Student: A phenylalanine stands out on one helix of this site on the phage XkdN-like protein from Peptostreptococcaceae. Here are the sequences.

Target: MARNMEVITIEDILKRKEFFKNKKKEIKKLYVKSIDACIVVEKPDKELLFDVQEMDEEFADSYLVYECLKEPNLHSPEVLEAFKDKIKEPTDILFEIFDTFEVADIARKLVAMSGYDGVEEVEELKK

Starting nanobody: DVQLQASGGGSVQAGGSLRLSCVASQNTNNFYWMGWYRQVPGSQRERVALIYKDLILYAGSVEGRFTISRDNAKNSIYLQMNNLKPEDSAVYYCRAFRLRPYWGQGTQVTVSS

Predicted complex (target, then binder):
Amino acid sequence: MARNMEVITIEDILKRKEFFKNKKKEIKKLYVKSIDACIVVEKPDKELLFDVQEMDEEFADSYLVYECLKEPNLHSPEVLEAFKDKIKEPTDILFEIFDTFEVADIARKLVAMSGYDGVEEVEELKK
Amino acid sequence: DVQLQASGGGSVQAGGSLRLSCVASQNTNNFYWMGWYRQVPGSQRERVALIYKDLILYAGSVEGRFTISRDNAKNSIYLQMNNLKPEDSAVYYCRAFRLRPYWGQGTQVTVSS
């Protein structure tokens, strides 16, 4: 409903330790229309985001999604073995399940989970 | 700035063995995955073997005959090739991936009847 417009204090932070711990480990359930099913992704950590920003564009989205996708588990030996003749490297398996732009869309959701556009300026204070 | 140096190719009779080596310019733990690929002129490179974390993938045509291994202390991966067949003749490349793919120079393997 209404936003809290008070300035956060160190005391507030310390009282809310569990909230901040959980904020780092957020997971989300996403619906994928083309397969009429949901997937589960985990919020990328900052090291993964820095790596992805340094990657060549053709690998960035697929690597980000591959590392953050928790369900289905595409890292399992059984799944990789089942697709071994259709993939040249592990991230190729995403394109056996998802359309190209679905991978890009999931990647954008993962970046958004990391706080993109989450900060707004409020009324300026007059001198 | 990553360099991969492949070696160990050569000529051998069918049924013979060769061991390929690939030395990386940095610790092999720094790569997300590494592997061996091969190419016959006029074709695309095909994956022969790949190490990804604790997982190893082989092409069906080499399974049971080839073994990929890694020695992080020497910054190296290896491909032990046993019971070689003429159809294994190709240029063999090592590949490593971290942020982008890196390729070694090829090493020629020639298997005669």

How do they meet?

Tutor: That is the target's Phe59, and the binder's CDR3 loop rests against it. CDR1 lies by the target's Asp51 and Tyr63, while CDR2 covers its Leu80 and Pro90. Numbering is sequential along each chain, with no antibody scheme. All structures and binding outcomes here come from computation, and none is measured.

Student: What does N29S do to affinity?

Tutor: Nothing meaningful is predicted, so the starting design remains the baseline. Neither asparagine nor serine makes steady contact with the target from this CDR1 position.

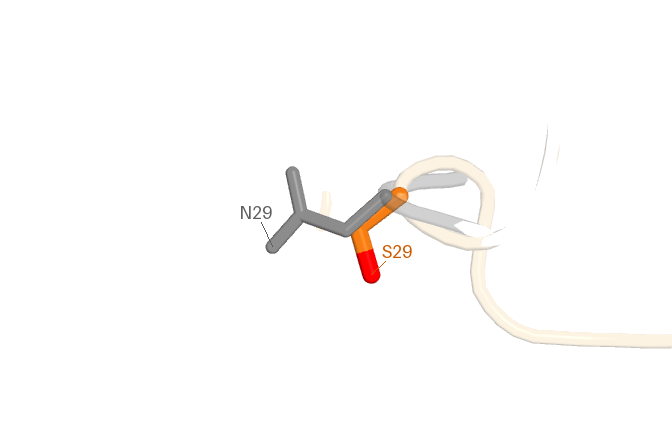
N29S is shown with no target residue close enough to draw; in the close-ups, old side chains are gray, new ones orange and target residues blue. In every panel, a dashed line is a polar contact in that particular model; the text goes by what most predictions agree on, which may be fewer bonds.

Student: Should I worry that L55I might wreck binding?

Tutor: No, it is predicted to enhance it, and this variant becomes the baseline. Both side chains pack from CDR2 against the target's Pro77 and Leu80. Isoleucine branches nearer the backbone and may fit this nonpolar patch better, but the unchanged partners leave the gain unexplained.

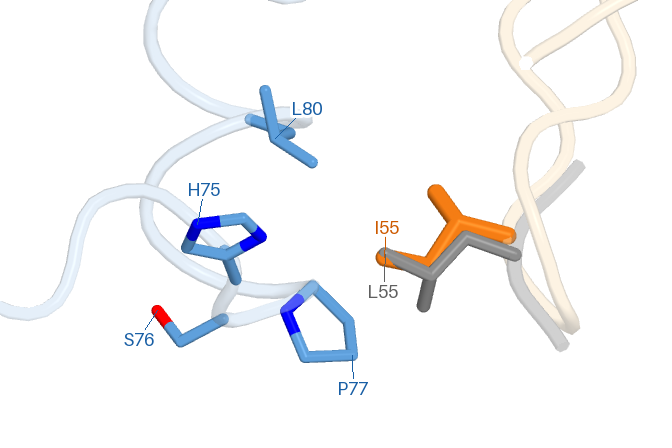
L55I is shown beside the target's His75, Pro77 and Leu80.

Student: What happens to binding in the L57G variant?

Tutor: It likely drops sharply. The binder's Leu57, in CDR2, lies against the target's Leu80, and glycine has no side chain to replace it. A salt bridge appears between the binder's Lys53 and the target's Glu67, but apparently cannot make up for the lost packing.

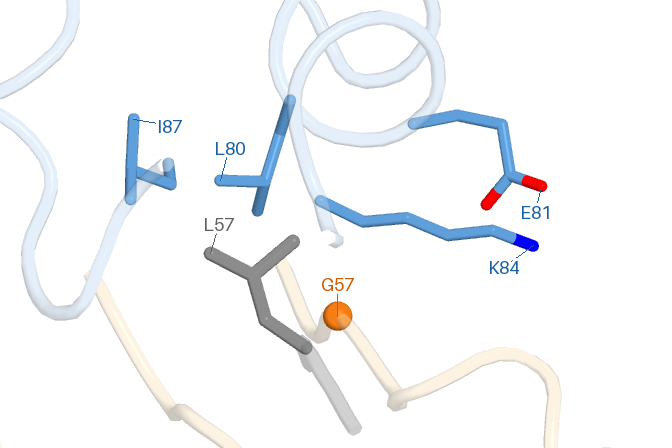
L57G is shown with the target's Leu80, Glu81, Lys84 and Ile87.

Student: Does W33I+F97R hold the target as well as the baseline does?

Tutor: No, its predicted hold is far weaker, with no reliable bound arrangement. In the baseline, CDR1's Trp33 spans the target's Tyr63, Glu89, Pro90 and Thr91 and hydrogen-bonds to Glu89, while CDR3's Phe97 meets the target's Phe59. Both aromatic rings go at once, so either loss could be responsible.

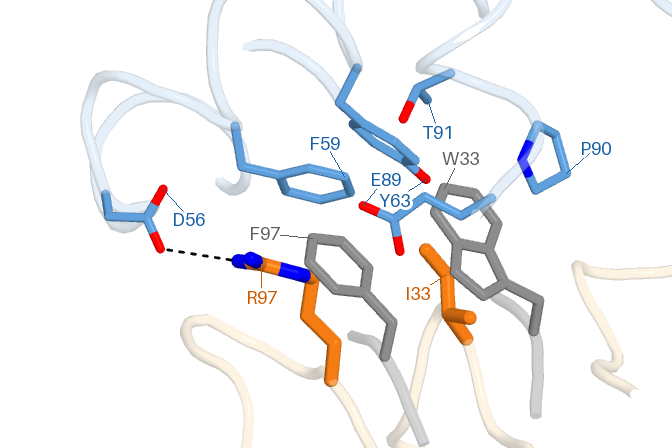
W33I+F97R is shown with the target's Phe59, Tyr63, Glu89 and Pro90.

Student: Is P101K bad news for binding?

Tutor: Yes, predicted binding suffers badly, and the complex can no longer be modelled with confidence. CDR3's Pro101 also packs against the target's Phe59. A long, charged lysine may suit that ring poorly, or may disturb the loop's shape.

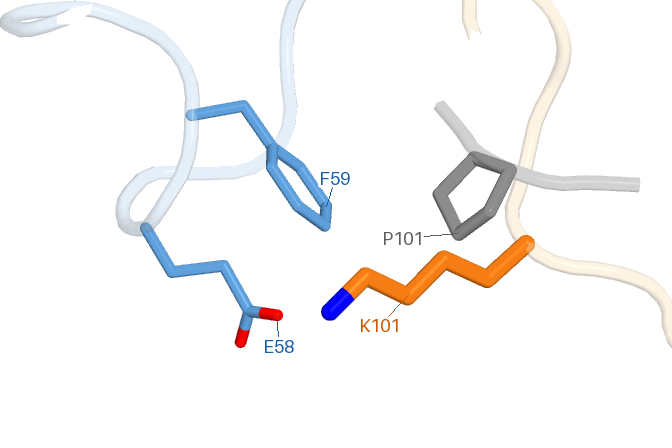
P101K is laid onto the earlier design's pose, near the target's Glu58 and Phe59.

Student: Does Y32R leave the target bound more firmly?

Tutor: No, about as firmly in the prediction, so the baseline stays. CDR1's Tyr32 hydrogen-bonds to the target's Asp51 and packs on its Met55 and Tyr63. Arginine gives up Met55, adds a hydrogen bond to Tyr63 and forms a salt bridge with Asp51. The binder's Arg98 loses its own bridge to Asp51, so the exchange may simply cancel out.

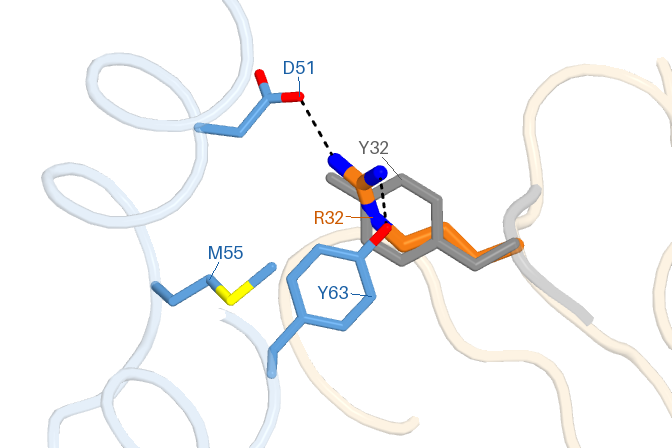
Y32R is shown with the target's Asp51, Met55 and Tyr63.

Student: How does L99T affect affinity?

Tutor: It lowers the predicted affinity. CDR3's Leu99 lies against the target's Asp51 and Met55, whereas threonine touches Glu54 and Met55. Being shorter and more polar, it probably covers this surface less well. A backbone hydrogen bond from the binder's Gly60 to the target's Asp85 also disappears.

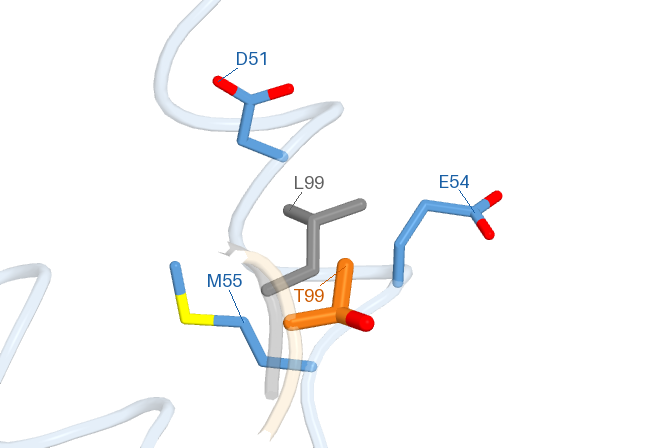
L99T is shown with the target's Asp51, Glu54 and Met55.

Student: Is there reason to worry about R95P+F97L?

Tutor: Yes, binding is predicted to worsen greatly, and no convincing pose emerges. In CDR3, the mutations remove Arg95, which forms a salt bridge with the target's Glu89, and the ring that meets the target's Phe59. Proline could also distort the loop's base, but these effects cannot be separated.

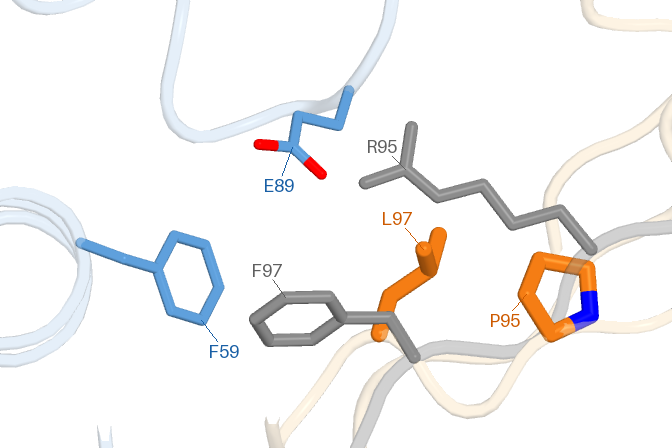
R95P+F97L is shown with the target's Phe59 and Glu89.

Student: Where does binding go with L50F?

Tutor: It likely goes up, and the mutation joins L55I in the baseline. CDR2's Leu50 packs on the target's Glu89 and Pro90, and phenylalanine also reaches Ile87. The binder's Leu57 gains the target's Lys84 and Ile87, although its Ile55 slips off Pro77. The larger ring seems to fill out the packing along this target loop, and the returning bridge from the binder's Lys53 to Glu67 may help.

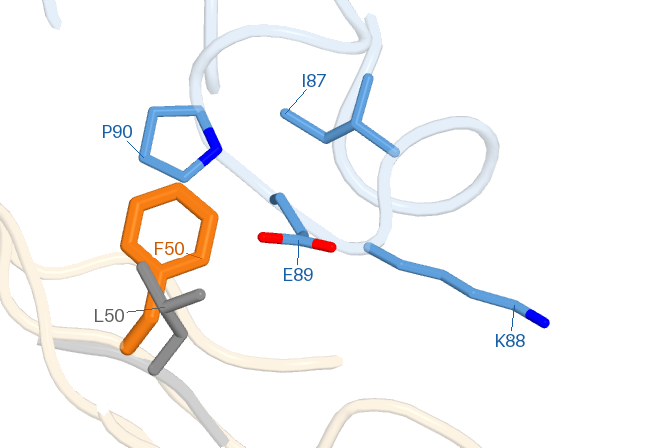
L50F is shown with the target's Ile87, Lys88, Glu89 and Pro90.

Student: Does the F97P variant hold on as well as before?

Tutor: No, it is expected to hold far less well. Proline still touches the target's Phe59 and adds Tyr63, but the whole binder shifts, and its Tyr32 leaves the target's Asp51 and Met55 for Glu67. The phenylalanine it replaces may help set how the nanobody sits.

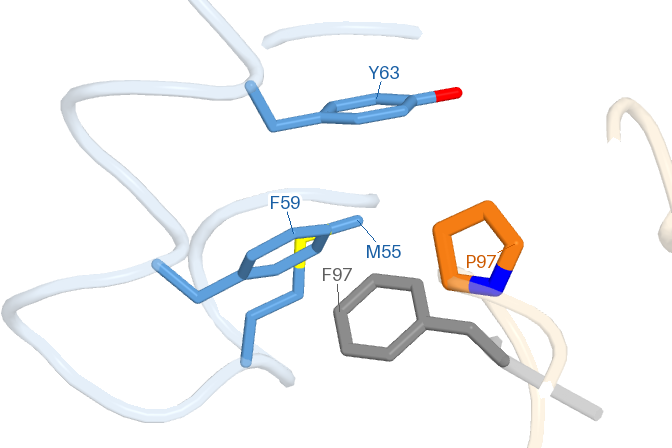
F97P is shown with the target's Met55, Phe59 and Tyr63.

Student: Is Y58I bad news?

Tutor: Yes, modelled binding suffers. Either residue at this CDR2 position only grazes the target's Lys84, so the effect is probably indirect. The binder's Tyr52 and Lys53 both lose the target's Glu67, and its Leu57 loses Ile87, suggesting that Tyr58 supports the loop.

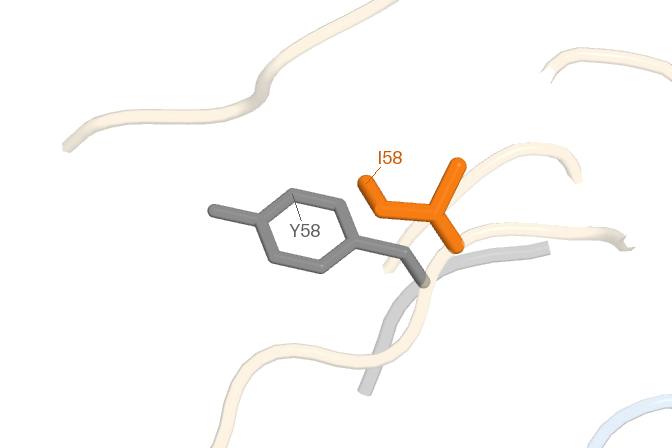
Y58I is shown with no target residue near enough to draw.

Student: Does Y58F+F97L bind more firmly than the baseline?

Tutor: No, much less firmly, by prediction. The binder's position 58 still brushes the target's Lys84, and Leu97 still meets its Phe59, but the binder's Leu99 loses the target's Met55. Leucine may be a poor substitute for a ring, though Y58F could share the blame.

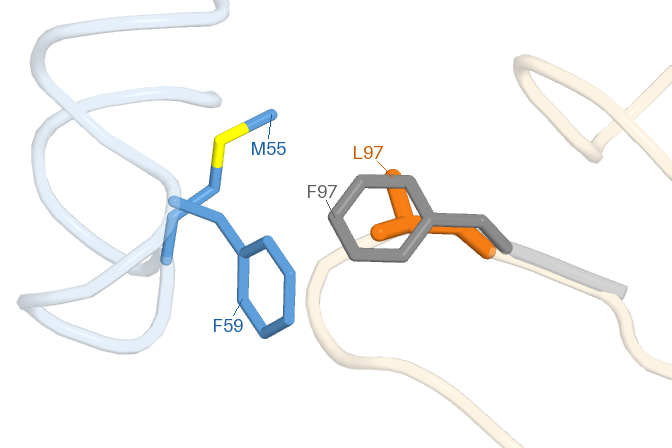
F97L is shown with the target's Met55 and Phe59.

Student: What does Y52F+P101T do to affinity?

Tutor: Predicted affinity holds steady, and neither mutation is kept. In CDR2, Phe52 retains tyrosine's packing on the target's Tyr66, His75 and Pro90, but lacks the hydroxyl that bonds to Glu67 and His75. Thr101 scarcely reaches the target's Phe59. The binder's Trp33 loses contacts while its Gln44 and Lys53 gain hydrogen bonds, so opposing effects may balance.

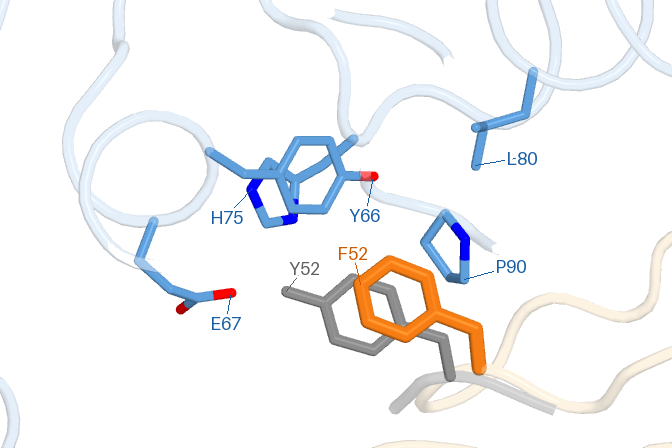
Y52F is shown with the target's Tyr66, Glu67, His75 and Pro90.

Student: Should I fear for binding with F50E?

Tutor: Yes, it is predicted to worsen sharply. The ring's packing on the target's Ile87, Glu89 and Pro90 vanishes, and a negative charge lands near Glu89, which probably repels it. The binder's Leu57 also loses the target's Lys84 and Ile87.

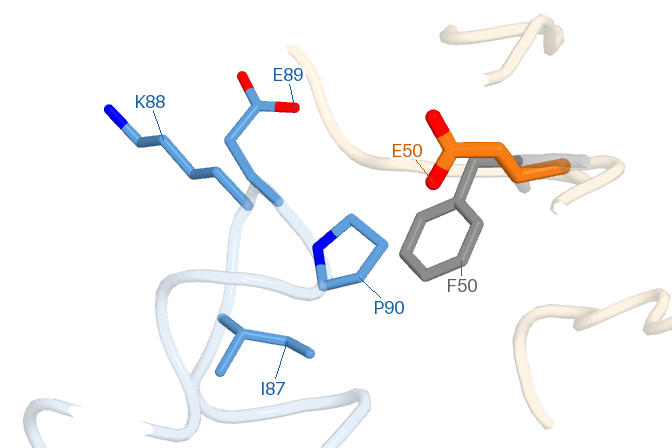
F50E is shown with the target's Ile87, Glu89 and Pro90.

Student: What happens to binding with Y52L+F97K?

Tutor: It likely falls a long way, and no trustworthy pose remains. The binder gives up the ring against the target's Tyr66, His75 and Pro90, along with the one against its Phe59. This fits the other losses involving the binder's Phe97, but Y52L may contribute too.

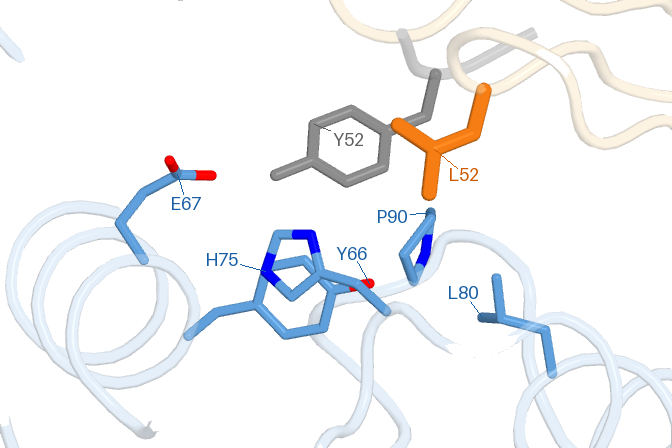
Y52L is shown with the target's Tyr66, His75, Leu80 and Pro90.

Student: Does L99S keep the same hold on the target?

Tutor: No, its computed hold is weaker. Serine makes a backbone-to-backbone hydrogen bond with the target's Asp56 but surrenders leucine's packing on Asp51, Glu54 and Met55. As with threonine, a small polar residue seems to offer too little nonpolar surface.

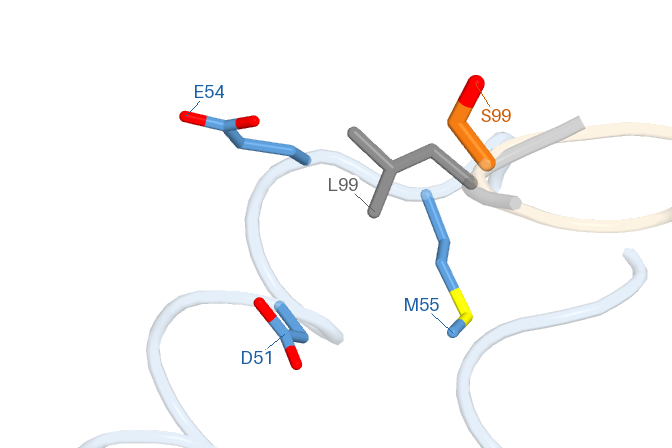
L99S is shown with the target's Asp51, Glu54 and Met55.

Student: Does L57T spell trouble for binding?

Tutor: Yes, a large loss is predicted. In this baseline, the binder's Leu57 nestles among the target's Leu80, Glu81, Lys84 and Ile87, while threonine only skims Leu80. Taken with glycine, this suggests the spot needs a nonpolar side chain with enough reach.

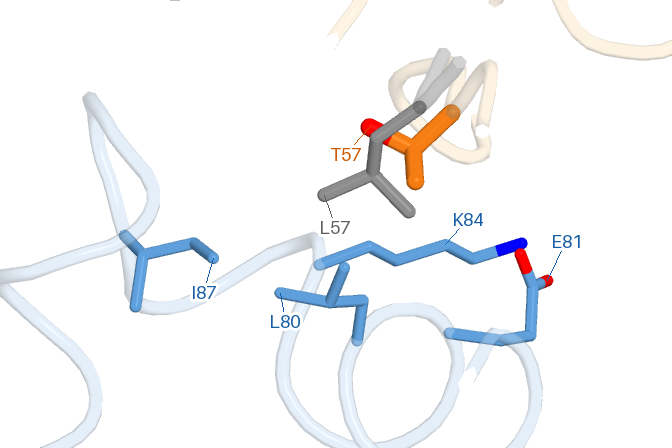
L57T is shown with the target's Leu80, Glu81, Lys84 and Ile87.

Student: Is the target bound more firmly with Y52F+A59V?

Tutor: Yes, more firmly in the prediction, and both mutations enter the baseline. The binder's Phe52 again forgoes tyrosine's hydrogen bonds, but now adds the target's Leu80 to its packing. CDR2's Val59 lightly touches the target's Lys84 and Asp85, where alanine has no steady contact. Neither mutation appears alone, so the credit goes to the pair.

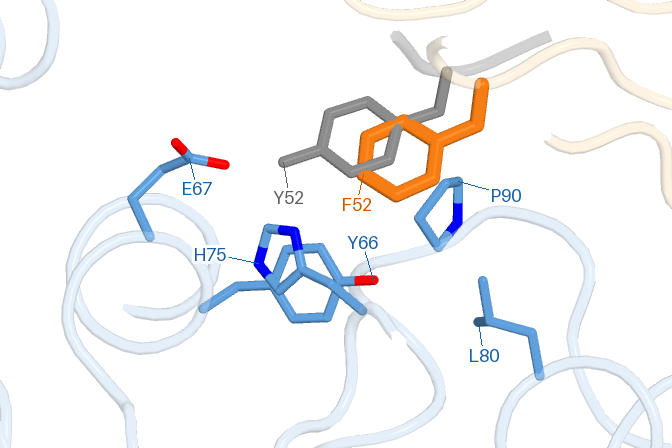
Y52F is shown with the target's Tyr66, His75, Leu80 and Pro90.

Student: What does Y32W+W33L do to affinity?

Tutor: It raises the predicted affinity, and both mutations are kept. The binder's Trp32 leaves behind tyrosine's contacts with the target's Asp51 and Met55, instead covering Tyr63, Tyr66, Pro90 and Thr91 and hydrogen-bonding to Glu67. Leu33 keeps the target's Glu89 and Pro90, so the new tryptophan takes over much of the old one's ground. The smaller leucine may make room for it, though only the pair is tested. The binder's Arg98 also regains its bridge to Asp51, lost in the previous variant, while its Phe50 lets go of Ile87.

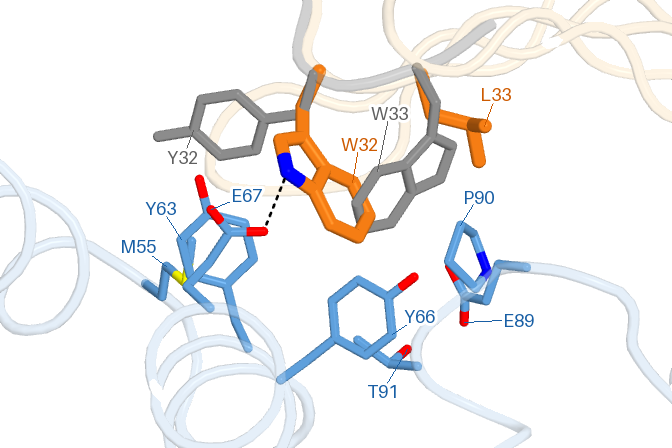
Y32W+W33L is shown with the target's Tyr63, Tyr66, Glu67, Glu89 and Pro90.

Student: Which design is best overall?

Tutor: That last one, carrying Y32W+W33L+L50F+Y52F+L55I+A59V. It is predicted to bind far better than the starting nanobody, with a confidently modelled interface.

Its sequence is: DVQLQASGGGSVQAGGSLRLSCVASQNTNNFWLMGWYRQVPGSQRERVAFIFKDIILYVGSVEGRFTISRDNAKNSIYLQMNNLKPEDSAVYYCRAFRLRPYWGQGTQVTVSS

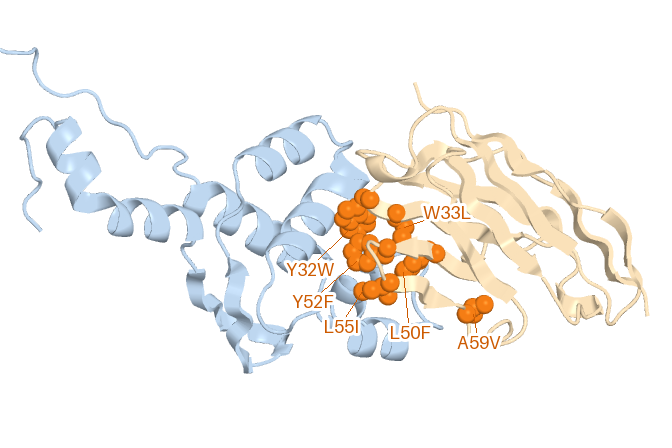
The final complex has the target in pale blue and the binder in pale orange, with side chains that differ from the start as orange spheres.

Student: So what does this target want from a binder?

Tutor: The predictions favor broad nonpolar packing. Around the target's Tyr63, Tyr66 and Pro90, they favor aromatic rings at binder positions 32, 50 and 52, with leucine at 33 beside the tryptophan. The target's Leu80 suits the binder's Ile55 and Leu57, and its Met55 suits the binder's Leu99. The target's Phe59 appears to want the binder's Phe97, since every variant replacing it fares far worse, although only proline is tried alone.

Polar contacts frame that packing, with the binder's Arg95 and Arg98 pairing with the target's Glu89 and Asp51, though their individual worth is untested. The predictions argue against shrinking the binder's Leu57 or Leu99, replacing its Tyr58 with isoleucine, putting lysine at its position 101, or placing a negative charge beside the target's Glu89.